Refining a minibinder against a RusA-like resolvase

The target was a RusA-like resolvase, or possibly one domain of it. Its site was a largely hydrophobic face of beta strands, edged by charged side chains and by loops near both ends of the chain.

Target sequence: MIVMQKFVVPGEPVSKARHRVGRRNGRIVTYSDPKMVAAEKAVAAAYRKAAVPGPPLDVPVMLLARFYCETRRRKDLDNLLKLVSDALNGVAYVDDAQVEKIAAEVHRGDPNPRSEVWVIPLADPEPNAEEAAAA

Starting minibinder, 92 residues: QEEFFEEEEEEEEERRRQIRRVRKLLRDFRKRLESDPSISIEWLEAMLIALRKLRSIVRSESGGEPDEEEEEVFKEIKNLIRMVKRMMRRQQ

Predicted starting complex, target first:
């Protein structure tokens, strides 16, 4: 079974900035931007719509992304990629530590803003018969 | 006998879905390579890894004698690998 996926997230790519921190009762707390949360949900939904049903990948993966921004304003590629990578955590793969290779590009001034994403397993994703027998 | 036909039909449909998925991935790769002459070497290296993985998957899914569609897909994968390698050399 082929578990390599390509999917498209419509809309202007959203950057994941560092979480803002504050203090509450002497503890450091973090805040989530609603725009970032909505964007992460959109990434996960697009993946689930395109993906073959199944559990998250538990092997090393490669993540490819190309971001098409309508704005010509510079957005940091690392922050665009971080949003996608975090959104797929527990969705496409169990843990983002599994992402062992990354390639990403940004294209600006595109009239059709979107993110094109590939999730590619780097090891054989079909140990099922052997793992089922071992377990 | 009805159960055998149903199982065989499901396996054939799954095989057709897998081939369509591969063809879609290859179209996306070809489109990217043809539309972006300044594609980065890092992206080309990643595509090469992906194409080699697809080649391995298609070969293992054939099992026996591949049909015409599987042969065309396999040939396109090999062609794209050659194209990526050529483009990587030009950027070196």
């Amino acid at each position: 079974m082929i578990v390599m996926q390509k999917f498209v997230v419509p809309g202007e790519p959203v950057s994941k900035a560092r979480h803002r921190v504050g203090r509450r009762n002497g503890r450091i707390v973090t805040y989530s931007d609603p725009k970032m949360v909505a964007a992460e949900k959109a990434v996960a939904a697009a993946y689930r719509k395109a993906a073959v049903p199944g559990p998250p990948l538990d092997v090393p993966v490669m993540l490819l992304a190309r971001f098409y921004c309508e704005t010509r304003r510079r957005k940091d590629l690392d922050n665009l990629l971080k949003l996608v990578s975090d959104a797929l955590n527990g969705v496409a793969y169990v843990d983002d530590a599994q992402v062992e290779k990354i390639a990403a590009e940004v294209h600006r001034g595109d009239p059709n803003p979107r993110s094109e994403v590939w999730v590619i397993p780097l090891a054989d994703p079909e140990p099922n018969a052997e793992e089922a027998a071992a377990a | 006998q009805e159960e055998f036909f149903e199982e065989e039909e499901e396996e054939e449909e799954e095989r057709r879905r897998q081939i369509r998925r591969v063809r879609k991935l290859l179209r996306d790769f070809r489109k990217r390579l043809e539309s972006d002459p300044s594609i980065s070497i890092e992206w080309l290296e990643a595509m090469l890894i992906a194409l080699r993985k697809l080649r391995s998957i298609v070969r293992s899914e054939s099992g026996g004698e591949p049909d015409e569609e599987e042969e065309e897909v396999f040939k396109e994968i090999k062609n794209l690998i050659r194209m990526v390698k050529r483009m990587m050399r030009r950027q070196q």

All structures and shifts in binding described here were computed, not measured.

In the starting model, the binder's first helix lay across the target's Ile2, Met4, Lys6 and Trp118, and its second covered Met62, Leu64 and Ile120. Each step changed the parent sequence, meaning the best binder design so far, and only predicted improvements were carried forward.

The first step, W43H, replaced a second-helix tryptophan resting on the target's Leu64, Ala65, Ala103 and Glu105. The change was predicted to be highly detrimental to binding. No reliable bound arrangement emerged, perhaps because histidine was too small and polar to cover this patch.

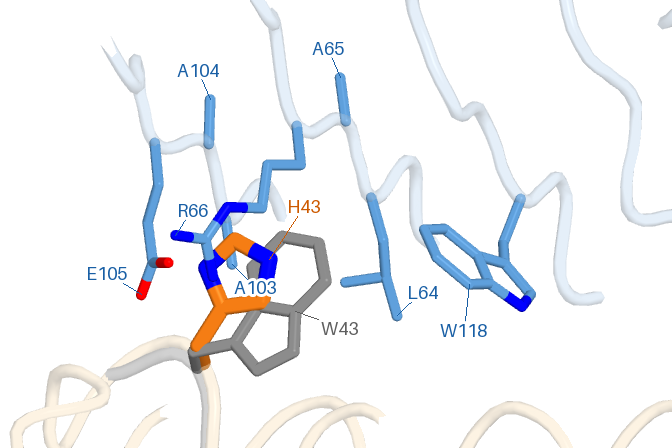
W43H overlaid on the earlier pose, with the old side chain gray, the new one orange and target residues, including Leu64 and Glu105, blue. Each close-up shows one of several predicted models, with close polar atoms joined by dashes; the discussion ignores those that don't recur across predictions.

W43F exchanged the same tryptophan for phenylalanine. Relative to the parent sequence, it seemed to favor complex formation in the model, and was kept. Phe43 met the target's Leu64, Arg66, Glu105 and Trp118, while binder Arg32 gained a hydrogen bond to target Tyr68. A compact, nonpolar ring probably fitted better here.

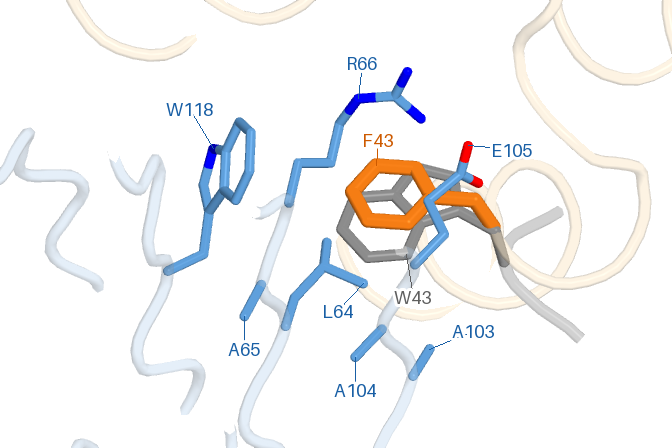
W43F beside target Leu64, Arg66, Glu105 and Trp118.

L25V shortened a first-helix leucine that touched the target's Met4 and Lys6. Predicted binding worsened sharply. Valine only grazed target Met4 and Trp118, suggesting that leucine's reach mattered.

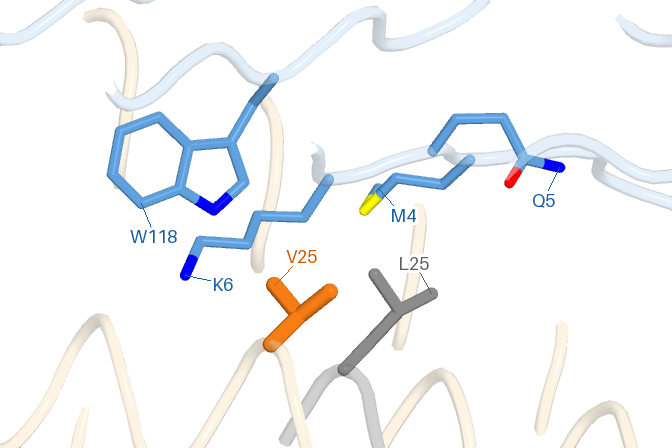
L25V beside target Met4, Lys6 and Trp118.

F29Y added a hydroxyl to a first-helix ring lying against the target's Met4 and Trp118. Computed binding deteriorated greatly versus the parent sequence. The binder could not be placed with confidence; burying a polar group among hydrophobic neighbors may have been costly.

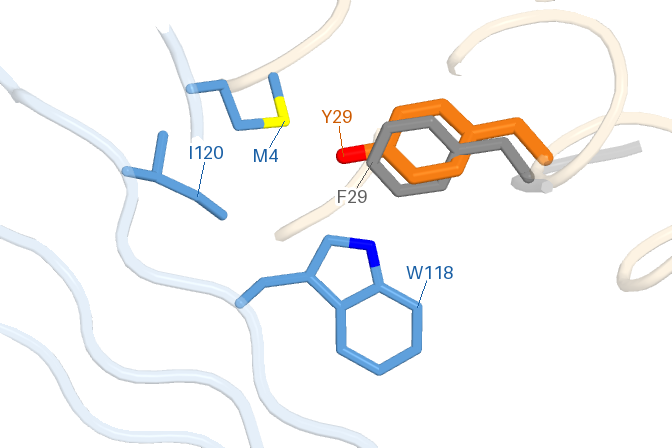
F29Y beside target Met4, Trp118 and Ile120.

A50I enlarged a second-helix alanine that touched the target's Ile120. Under this change, predicted affinity moved downward. Isoleucine also reached target Met4 and Met62, but binder Phe43 lost target Trp118, and binder Arg32 lost its bond to target Tyr68. The added bulk probably shifted the helices out of place.

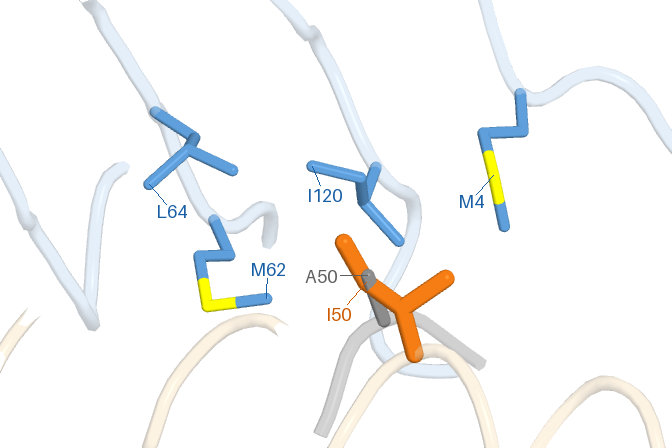
A50I among target Met4, Met62 and Ile120.

S40H replaced a loop serine that hydrogen-bonded to the target's Glu105 through both backbone and side chain. It was predicted to be detrimental to binding. Histidine kept the backbone bond but otherwise merely leaned on the glutamate, so serine's hydroxyl was likely the better partner.

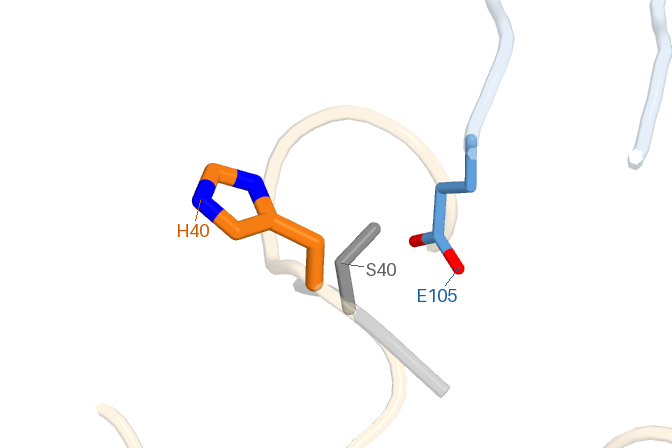
S40H beside target Glu105.

K53V removed a second-helix lysine that hydrogen-bonded to the backbone of target Leu122. In the model, this seemed to strongly disfavor complex formation. No dependable placement was found, and a short, nonpolar valine presumably could not engage that loop.

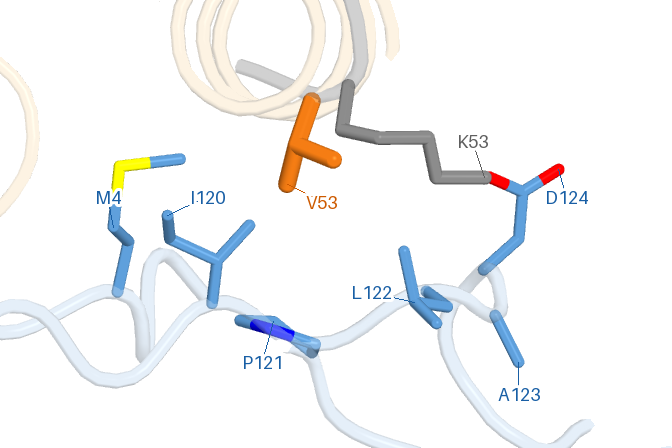
K53V overlaid on the earlier pose, near target Leu122, Ala123 and Asp124.

The next step paired A50L with K53Y, at positions contacting the target's Ile120 and Leu122, respectively. Predicted binding worsened greatly. The model gave no convincing complex. Crowding was plausible, but neither change could be blamed alone.

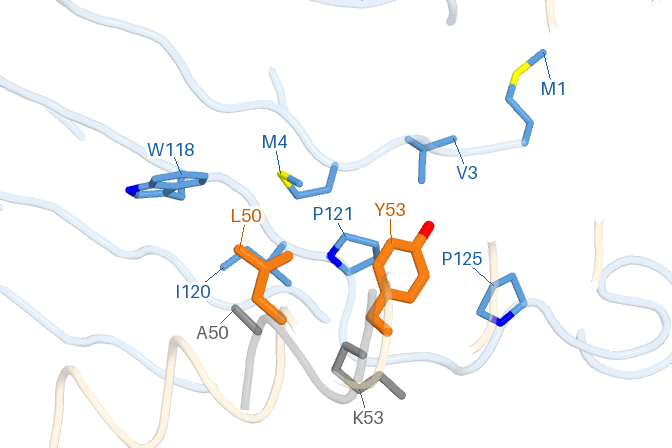
K53Y and A50L near target Met4, Ile120 and Pro121.

K53R put arginine in place of the lysine bonded to target Leu122. Computed binding improved over the parent sequence, and the change was kept. Arg53 lay along the target's Ile120, Leu122 and Ala123, hydrogen-bonded to the backbone of Pro121 and Ala123, and formed a salt bridge with Asp124. Its broad, charged tip apparently served several partners at once.

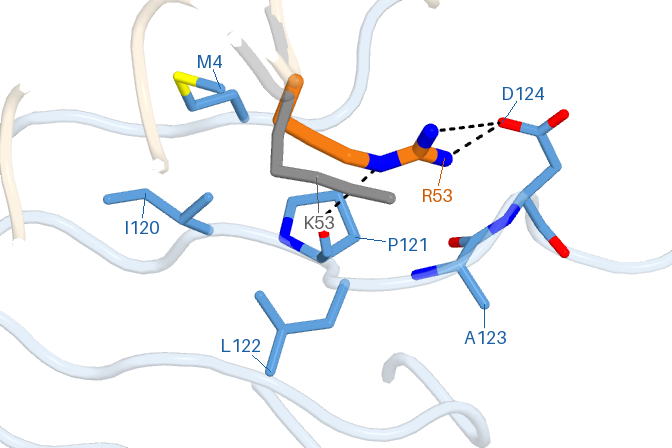
K53R beside target Ile120, Pro121, Ala123 and Asp124.

R53S then cut back that arginine along the target's loop. Predicted affinity moved steeply downward. Serine still bonded to the backbone of target Pro121 and Ala123, but the packing and salt bridge vanished, as did some contacts elsewhere. Hydrogen bonds alone seemed insufficient without length and charge.

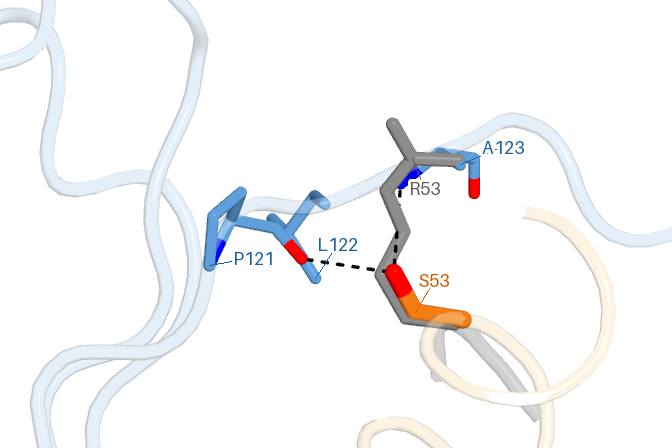
R53S near target Pro121, Leu122 and Ala123, with the old binder overlaid on the new pose.

S60R changed a second-helix serine with no lasting target contact. It was predicted to be neutral for binding, and was not kept. The arginine touched target Asp124 and binder Asp28 gained a hydrogen bond to target Trp118, contacts perhaps too exposed to add much.

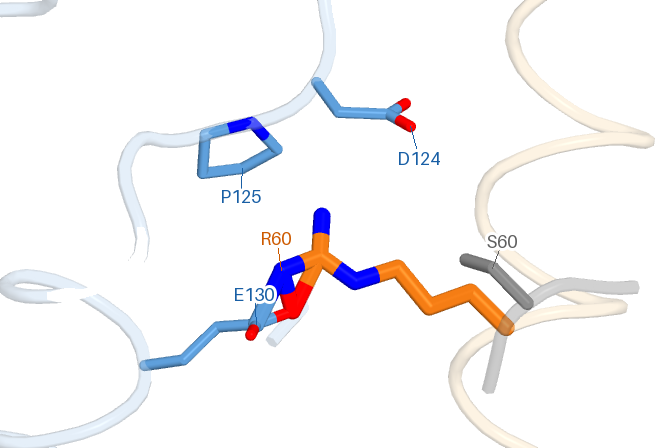
S60R near target Asp124, Pro125 and Glu130.

L25M and A50L together replaced residues resting on the target's Met4 and Ile120, respectively. The pair seemed to heavily disfavor the modelled complex. No trustworthy arrangement resulted. Excess bulk at binder position 50 was again a suspect, though the methionine may have contributed.

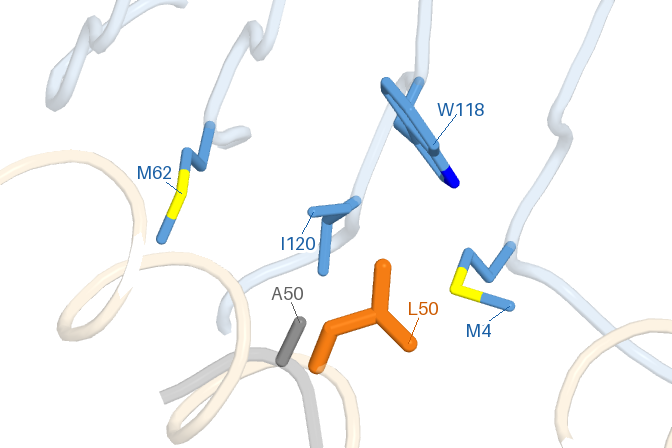
A50L among target Met4, Met62, Trp118 and Ile120.

I57E placed a charge where a second-helix isoleucine touched the target's Ile2. Predicted binding improved, and the change joined the parent sequence. Glutamate retained that contact and hydrogen-bonded to the backbone of target Val3 and Met4. Its carbon stem probably preserved the packing while its carboxylate satisfied available backbone amides.

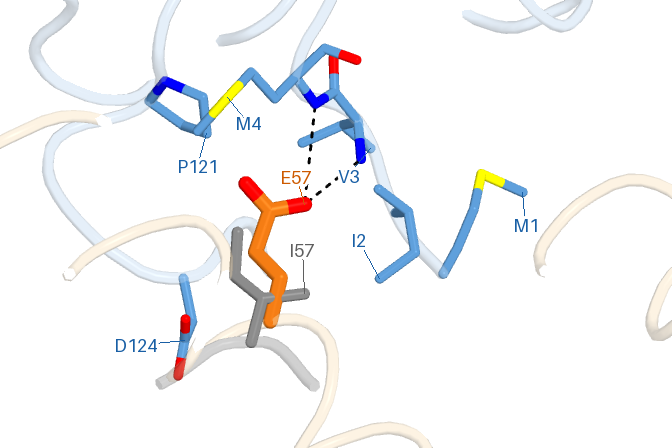
I57E beside target Ile2, Val3 and Met4.

E7F changed a glutamate early in the first helix that had no regular partner on the target. Computed binding held steady, so the parent sequence stayed. Phenylalanine found no partner either, apparently lying too far away.

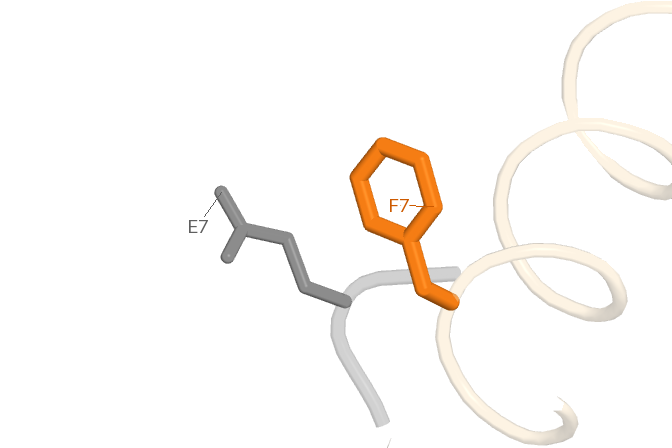
E7F, with the old binder overlaid on the new pose and no target residue close enough to draw.

E14N and S38Y altered a first-helix glutamate that brushed target Met1 and a loop serine without stable target contact. Predicted affinity hardly moved, and neither was kept. Neither new side chain engaged the target, which likely explained the result.

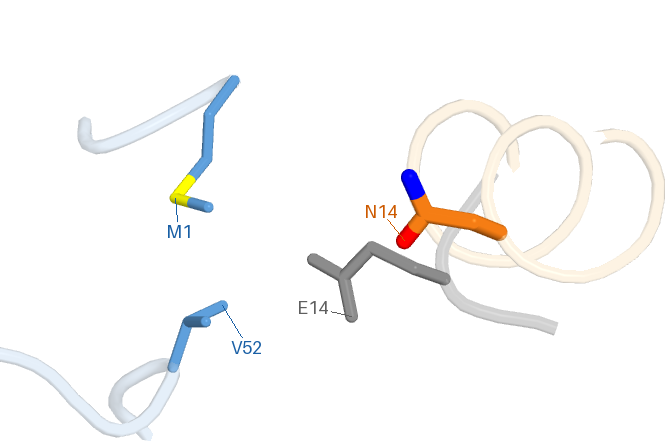
E14N near target Met1 and Val52.

F29T and A50G shrank the ring on the target's Met4 and Trp118 and the alanine on its Ile120. Together they were predicted to harm binding. Thr29 touched and hydrogen-bonded to target Trp118 but lost Met4, Gly50 only skimmed the surface, and binder Asp28 lost its salt bridge to target Lys6. Either change could have loosened the hydrophobic center.

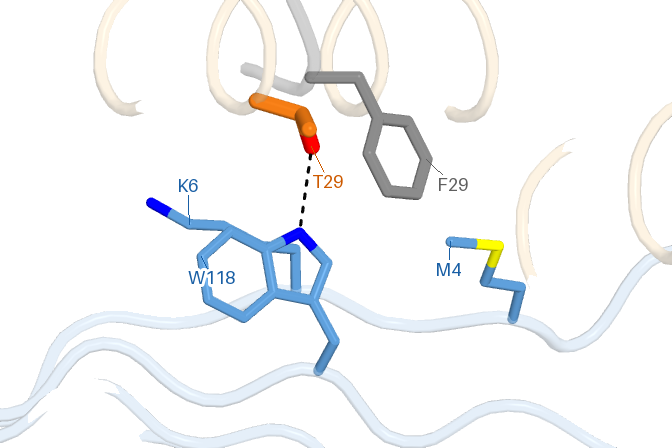
F29T beside target Met4, Lys6 and Trp118.

F43Q replaced the ring that by then covered the target's Leu64, Arg66, Ala103, Ala104 and Glu105. It seemed to disfavor complex formation in the model. Glutamine hydrogen-bonded to the backbone of target Ala65 and Ala103 but packed only against Glu105. As with histidine, polarity appeared a poor substitute for hydrophobic cover.

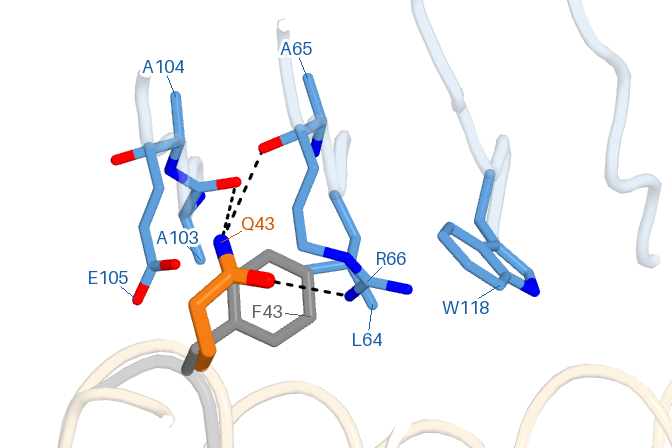
F43Q beside target Leu64, Ala65, Ala103 and Glu105.

R21H and R32L replaced two first-helix arginines. Arg21 had touched target Val52 and bonded to the backbone of Ile2 and Met4. Arg32 had rested on target Arg66 and Trp118, bonding to Tyr68 and Glu116, but sat near the positive charges of Arg66 and Arg114. Predicted binding improved, and both changes were kept. His21 touched target Ile2 and retained the Met4 bond, while Leu32 still lay on target Arg66 and Trp118. Relief of charge repulsion may have helped, but neither change was tested alone.

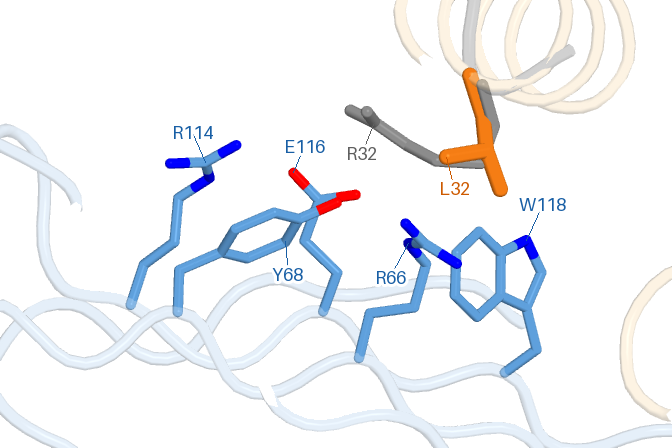
R32L near target Arg66, Tyr68, Arg114 and Trp118.

Q18L changed a first-helix glutamine that touched the target's Met1 and Ile2 and bonded to the latter's backbone. Computed binding held about level with the parent sequence, which was retained. Leucine kept only the packing against target Ile2, while binder Ser60 gained a bond to the backbone of target Met1, possibly offsetting the loss.

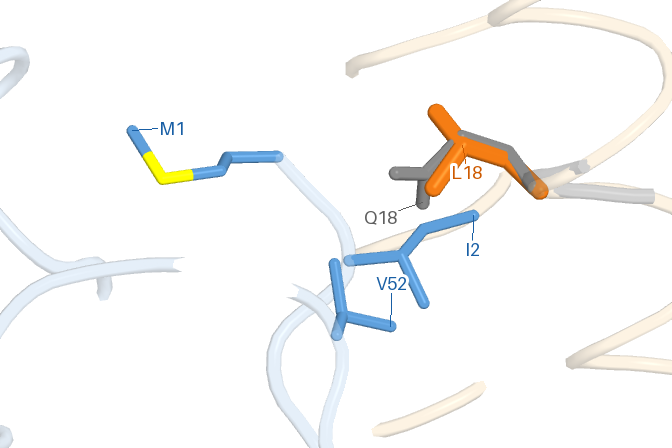
Q18L near target Met1, Ile2 and Val52.

The best design carried R21H, R32L, W43F, K53R and I57E. It was predicted to bind far better than the starting sequence, with a confidently modelled interface.

Final sequence: QEEFFEEEEEEEEERRRQIRHVRKLLRDFRKLLESDPSISIEFLEAMLIALRRLRSEVRSESGGEPDEEEEEVFKEIKNLIRMVKRMMRRQQ

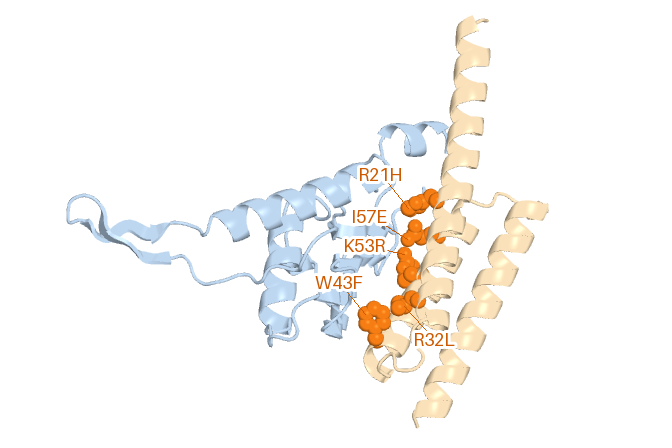
The whole final complex, with the target pale blue, the binder pale orange and side chains differing from the start as orange spheres.

Against this target, the predictions favored a closely fitted hydrophobic center: binder Leu25 and Phe29 over the target's Met4 and Trp118, Phe43 over its Leu64, and a small Ala50 against its Ile120. Around that center they favored polar groups with specific partners: Ser40 for target Glu105, a long, positive Arg53 for the target's loop from Pro121 to Asp124, and Glu57 for its N-terminal backbone. Binder His21 and Leu32 were favored as a pair, the latter placing an uncharged side chain beside target Arg66.

The predictions argued against polar replacements at binder position 43, tyrosine at 29, histidine at 40, shorter side chains at 25 or 53, and extra bulk at 50. The changes tried at positions 7, 14, 18, 38 and 60 offered no expected gain.